Scientist: The target is a bacterial Sel1 repeat family protein, possibly a single domain of it, and the binder is a nanobody.

Target: MDAYKRGDYQAAVREWRPLAAQGNARAQLNLGSMYIQGLGVAQSDAEAVKWYRKSAEQGNAKAQYNLGRVYADDHGVAQSDTEAVKWYRMAAE

Starting nanobody, numbered sequentially along the chain: QVQLVESGGGLVQAGGSLRLSCAASGFTSPIPAMYWYRQAPGKEREWVAAIIIKHGHTEYADSVKGRFTISRDNAKNTVYLQMNSLKPEDTAVYYCYVVSDGGYWGQGTQVTVSA

This is the structural model for those sequences.
């Protein structure tokens, strides 16, 4: 279901949450992005980082890129340029 | 349309210096990080240097520490690699890699270091 493409963000979150909980890396990426933007859920950097990390650790390049951005910024987690460089490199390699 | 243009490569004798440039254009968001990679003939592409644009944080591969310096000119949206004390083993095609909403690679610039 393409609820996200229709702009039905609450429906998109309802679809992705169980898939993300079951380990689906793309759903984990998508759920993290919904939390970072506050679409269909209350905005939360902490929840976004949690889901991005799960997806990134499975090799999802977009999640690795997004996790790098989270570490490079001083939003909601301990800022670390060293971690940002590491995750950005994984997304490239 | 995103474009990365590397320049500054060439032929240089061992012990010499070169300065590479990577000019980035067409990005719709601020660029968070830029990297240099290189690939010698018959070898895998390897990381050389990184810079986090916002903070100016730099990191280097062990093989180039103390000889190479990555820097930025945010007004020109350009990253540089100053390569000093060049060695024949630095011979490679050097690639700019930009992290944005994904990963973007340049076409590469050849560096050849003769003994």
């Amino acid at each position: 279901m393409d609820a996200y493409k229709r702009g039905d963000y609450q429906a998109a979150v309802r679809e992705w949450r169980p898939l993300a909980a079951q380990g689906n890396a793309r759903a984990q990426l998508n759920l993290g992005s919904m939390y970072i933007q506050g679409l269909g859920v209350a905005q939360s950097d902490a929840e976004a980082v949690k889901w991005y990390r799960k997806s990134a650790e499975q090799g999802n390049a977009k999640a690795q890129y997004n996790l790098g951005r989270v570490y490079a910024d001083d939003h909601g987690v301990a800022q670390s340029d060293t971690e940002a460089v590491k995750w950005y490199r994984m997304a490239a390699e | 349309q995103v474009q990365l243009v590397e320049s500054g490569g060439g032929l240089v004798q061992a012990g010499g210096s070169l300065r590479l440039s990577c000019a980035a254009s067409g990005f719709t968001s601020p660029i968070p990080a830029m990297y240099w990679y290189r690939q010698a003939p018959g070898k895998e592409r390897e990381w050389v240097a990184a810079i986090i644009i916002k903070h100016g944080h730099t990191e280097y591969a062990d093989s180039v520490k103390g000889r190479f310096t990555i820097s930025r000119d945010n007004a020109k949206n350009t990253v540089y690699l100053q390569m000093n004390s060049l060695k024949p083993e630095d011979t490679a095609v050097y690639y700019c890699y930009v992290v944005s909403d994904g990963g973007y690679w340049g076409q590469g610039t050849q560096v050849t270091v003769s003994a």

Where is the site?

Colleague: On a mostly helical surface between target Tyr65 and Glu93. Every structure and binding outcome here comes from computation, not experiment.

Scientist: What happens to binding with Pro32Tyr/Gly102Leu in the nanobody?

Colleague: It is predicted to rise, making this the baseline. The starting design has no reliable pose. Now Tyr32 in CDR1 hydrogen-bonds to and rests against target Arg69, while Leu102 in CDR3 grazes target Lys62 and Tyr65. Either swap could be responsible.

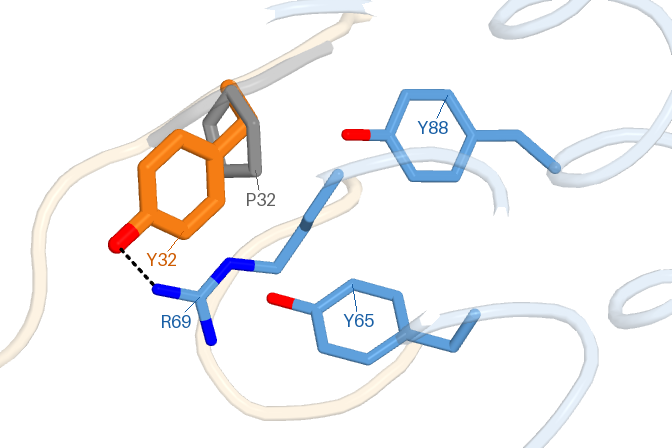
Pro32Tyr near target Tyr65, Arg69 and Tyr88, with the old side chain gray, the new orange and target residues blue. The close-ups each come from a single predicted structure, whose polar contacts are dashed; a bond that most other predictions lack is treated as absent in the text.

Scientist: How does Ser100Asn/Gly103Gln affect recognition?

Colleague: Predicted recognition suffers, so the baseline stays. These CDR3 positions go from no stable contact to brushing target Tyr65, with Gln103 also skimming Ala61, Ala91 and Ala92. Binder Tyr35 loses its packing on target Val85. Polar amides may suit this largely nonpolar patch poorly.

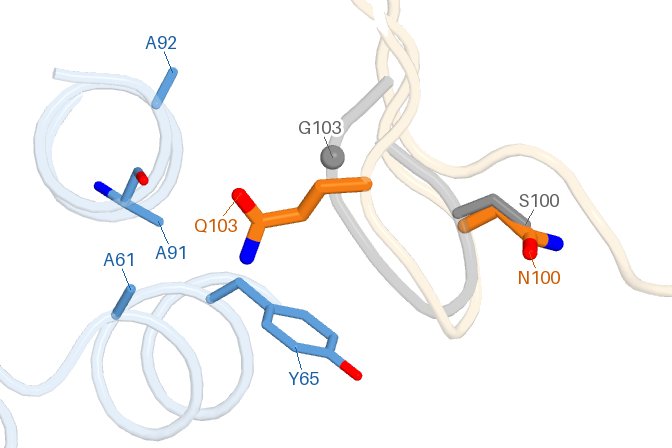
Ser100Asn/Gly103Gln near target Ala61, Tyr65, Ala91 and Ala92.

Scientist: Is binding better or worse with Tyr32Val?

Colleague: Most likely neither, and Tyr32 stays. Valine gives up target Arg69 and settles against Tyr88, perhaps an even trade.

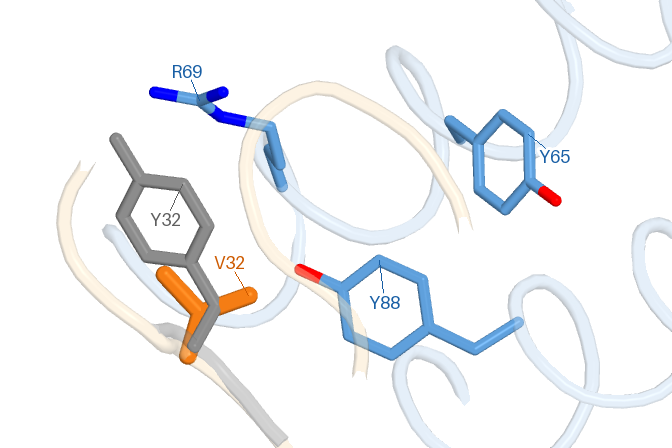
Tyr32Val near target Tyr65, Arg69 and Tyr88.

Scientist: How would you classify Tyr32Pro/His55Arg?

Colleague: Predicted neutral, so it is set aside. Pro32 lies against target Arg69 and Tyr88 without a hydrogen bond. In CDR2, Arg55 trades histidine's hydrogen bonds to target Gln79 and Asp81 for an Asp81 salt bridge and a bond to Ala72's backbone. Binder Lys54 loses its salt bridge to target Asp73, so gains and losses may cancel.

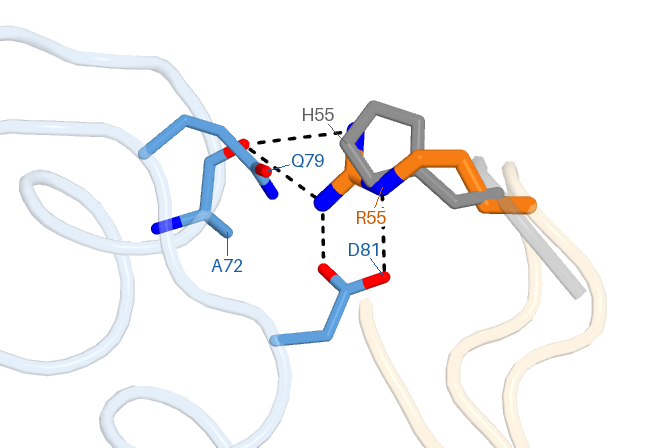
His55Arg near target Ala72, Gln79 and Asp81.

Scientist: What does His55Arg/Gly103Leu do to binding?

Colleague: It likely goes up, and this becomes the baseline. Arg55 again reaches target Asp81 and Ala72. Leu103 covers target Tyr65 and Ala91, a nonpolar match that glycine cannot offer. Binder Tyr97 also gains hydrogen bonds to the backbone of target Tyr88 and Ala92. Neither swap can claim the gain alone.

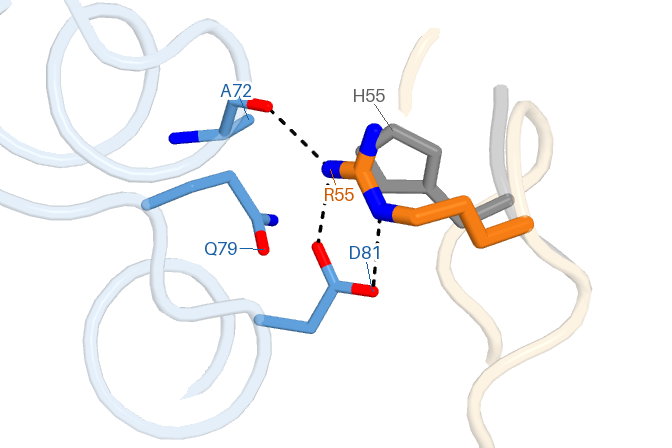
His55Arg beside target Ala72, Gln79 and Asp81.

Scientist: Help me understand the effect of Glu59Ser.

Colleague: Modelled recognition suffers, so Glu59 stays. This CDR2 glutamate hydrogen-bonds to target Thr82 and leans on Thr82 and Val85. Serine, apparently too short, only grazes Val85.

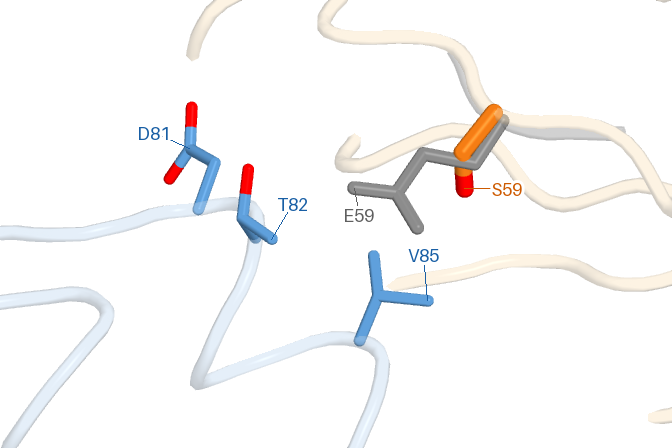
Glu59Ser near target Asp81, Thr82 and Val85.

Scientist: Does Tyr35Phe make binding worse or better?

Colleague: Better, most likely, and it joins the baseline. The CDR1 ring still sits against target Val85, Tyr88 and Arg89, though the hydrogen bond to Val85's backbone goes. Binder Tyr37 gains contact with target Ala92. Burying the hydroxyl may cost more than its bond repays.

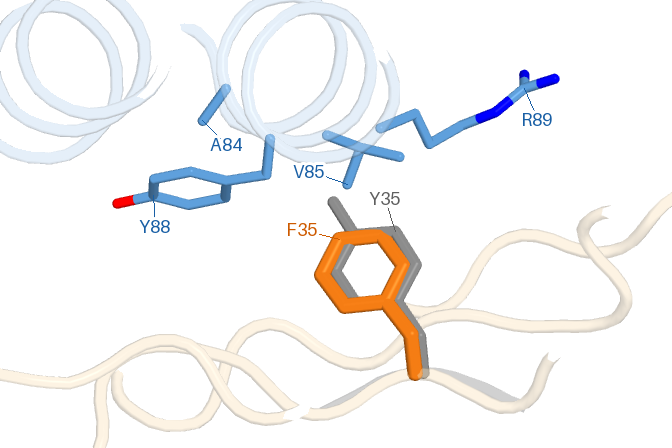
Tyr35Phe near target Ala84, Val85, Tyr88 and Arg89.

Scientist: Is Phe35Met/Arg55Trp affinity-enhancing, affinity-reducing or neutral?

Colleague: Affinity-reducing in the prediction, so it is dropped. Met35 keeps phenylalanine's three partners. Trp55 loses the salt bridge and backbone bond, hardly meeting target Asp81. A bulky ring may fit poorly there, though methionine could contribute too.

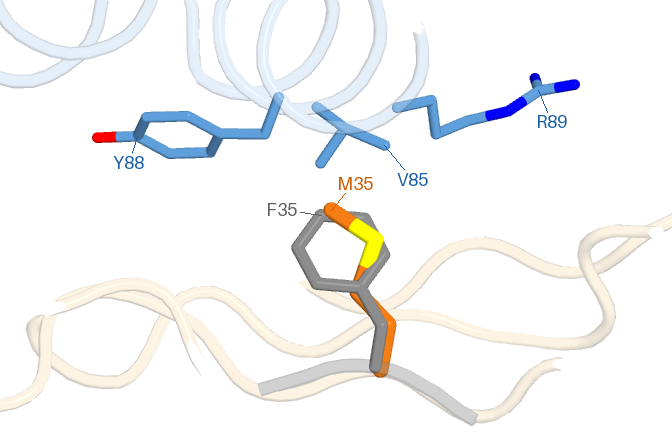
Phe35Met near target Val85, Tyr88 and Arg89.

Scientist: What happens with Ala50Thr/Tyr97Phe?

Colleague: Binding likely stays put, as does the baseline. Thr50 in CDR2 touches target Val85 as alanine does, though binder Phe35 loses that contact. Phe97 in CDR3 still meets target Ala92 but lacks tyrosine's backbone hydrogen bonds, suggesting they are dispensable.

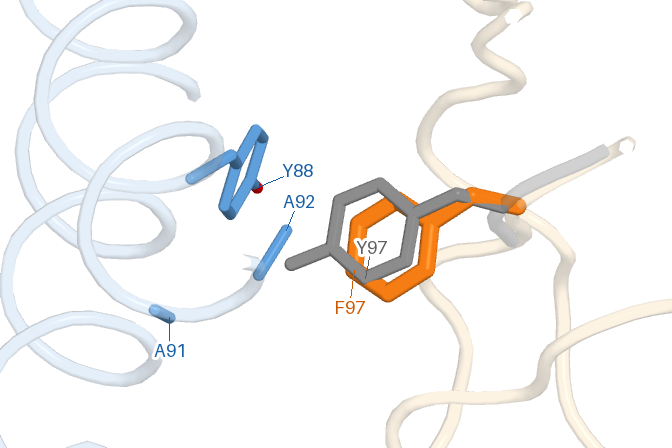
Tyr97Phe near target Tyr88, Ala91 and Ala92.

Scientist: How is recognition affected by Phe35Leu?

Colleague: Predicted recognition looks essentially the same, and Phe35 stays. Leucine gives up the ring's packing and merely brushes target Arg89, while binder Glu59 gains packing on target Thr82. The contacts don't explain why so little changes.

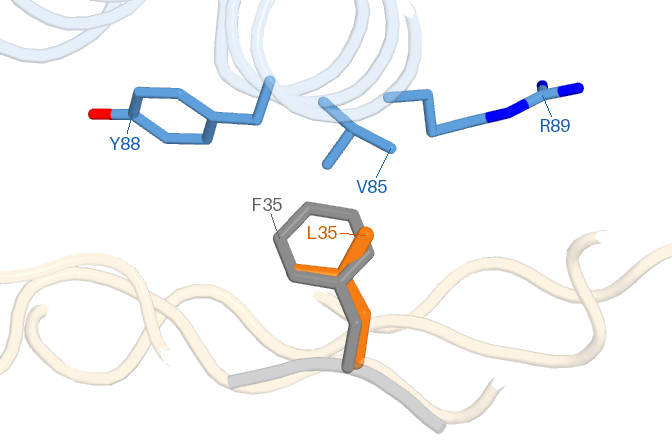
Phe35Leu near target Val85, Tyr88 and Arg89.

Scientist: Is binding better or worse with Arg55Gly?

Colleague: Most likely neither, so Arg55 remains. Glycine loses both the salt bridge to target Asp81 and the bond to Ala72. These appear to add little net benefit, perhaps because water competes for them.

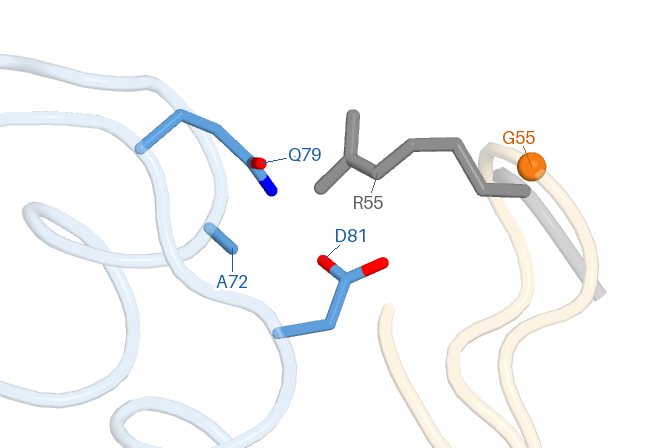
Arg55Gly near target Ala72, Gln79 and Asp81.

Scientist: How would you classify Ala50Phe/Val99Pro?

Colleague: Strongly affinity-reducing, by prediction, and it is discarded. Position 50 still meets target Val85, and position 99 in CDR3 still meets Tyr65 and Tyr88. But binder Tyr32 moves from target Arg69 toward Ala72, Asp81 and Ala84, while binder Ala33 and Ile52 lose target Tyr88 and Val85, respectively. Added bulk or proline's rigid backbone may disturb the fit.

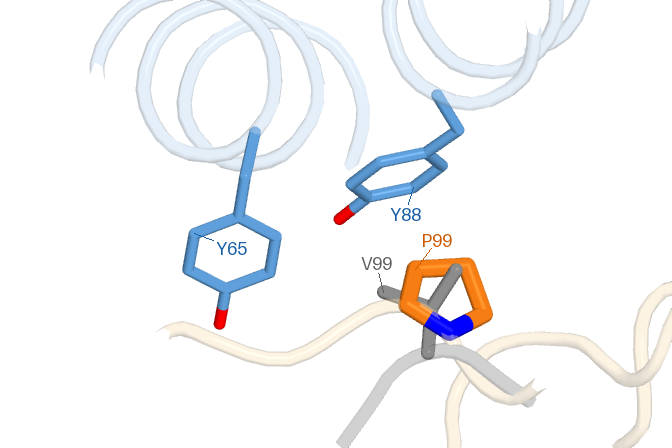
Val99Pro near target Tyr65 and Tyr88.

Scientist: What does Tyr97Leu/Val99Ile do to binding?

Colleague: It likely goes up, giving a new baseline. Leu97 loses the backbone bonds and only skims target Ala92. Binder Leu103 now packs on that alanine, as binder Tyr37 and Trp105 leave it. Ile99 keeps target Tyr65 and Tyr88, and its extra carbon may fill the space better, though the swaps aren't separated.

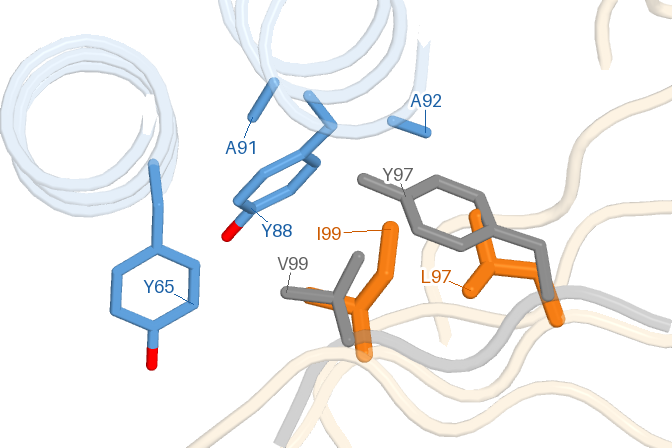
Tyr97Leu/Val99Ile near target Tyr65, Tyr88, Ala91 and Ala92.

Scientist: What is the effect of Tyr32Leu/Ile53Val on recognition?

Colleague: It is expected to be about the same, so the baseline holds. Leu32 keeps the packing on target Arg69 without the hydrogen bond, again suggesting that bond is optional. Position 53 in CDR2 has no lasting contact either way.

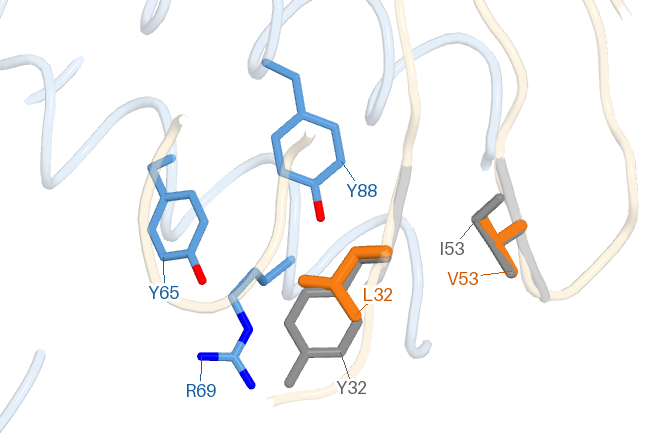
Tyr32Leu/Ile53Val, with target Tyr65, Arg69 and Tyr88.

Scientist: Does Tyr32His/Asp101Glu help or hurt binding?

Colleague: Most likely neither, and it isn't kept. Histidine reproduces tyrosine's hydrogen bond and packing with target Arg69. Either acid at 101 in CDR3 just grazes target Tyr65.

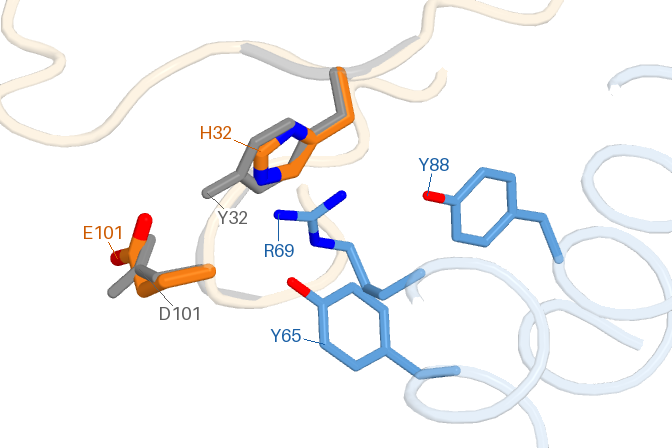
Tyr32His/Asp101Glu, with target Tyr65, Arg69 and Tyr88.

Scientist: Where would you class Tyr32Gly/Arg55Lys?

Colleague: As sharply affinity-reducing in the model, so the baseline stands. Gly32 loses target Arg69 and finds no replacement. Lys55 keeps only target Gln79, losing Asp81 and Ala72. Since glycine is tolerated at 55, the missing side chain at 32 is the likelier cause, though it isn't isolated.

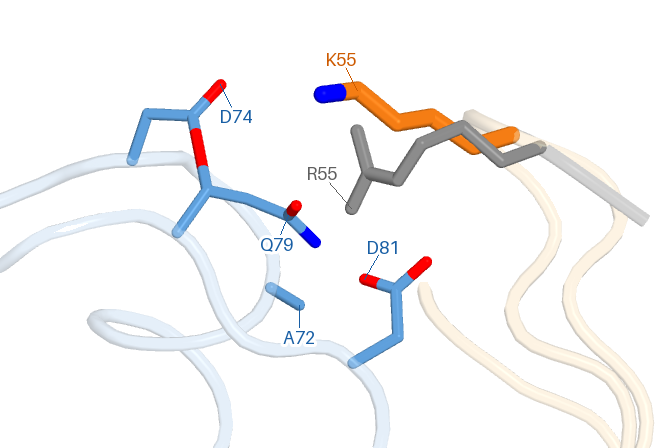
Arg55Lys near target Ala72, Asp74, Gln79 and Asp81.

Scientist: Which design comes out best overall?

Colleague: The one carrying Pro32Tyr/Tyr35Phe/His55Arg/Tyr97Leu/Val99Ile/Gly102Leu/Gly103Leu. It has a confidently modelled interface and is predicted to bind far better than the start.

Final nanobody: QVQLVESGGGLVQAGGSLRLSCAASGFTSPIYAMFWYRQAPGKEREWVAAIIIKRGHTEYADSVKGRFTISRDNAKNTVYLQMNSLKPEDTAVYYCLVISDLLYWGQGTQVTVSA

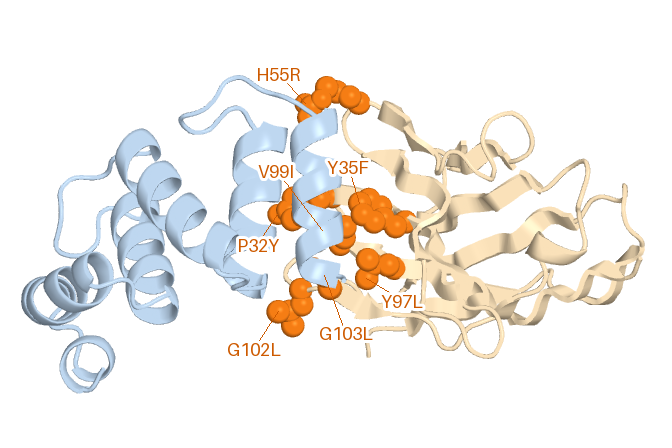
The final complex, with the target pale blue, the binder pale orange and side chains that differ from the start as orange spheres.

Scientist: So what does this target want from a binder?

Colleague: The predictions favor nonpolar cover over target Tyr65, Val85, Tyr88, Ala91 and Ala92, supplied by binder Ala33, Phe35, Ala50, Ile52, Ile99 and Leu103. Position 35 does better without a hydroxyl. Position 32 seems to need a side chain that can rest on target Arg69 or Tyr88, and several serve.

Among polar contacts, the predictions favor keeping binder Glu59 long enough to reach target Thr82. The salt bridge from 55 and the hydrogen bonds from 32 and 97 look optional.

Avoid serine at 59 and be wary of these pairs, each predicted to weaken binding: amides at 100 and 103, Met35 with Trp55, and especially Phe50 with Pro99 or Gly32 with Lys55.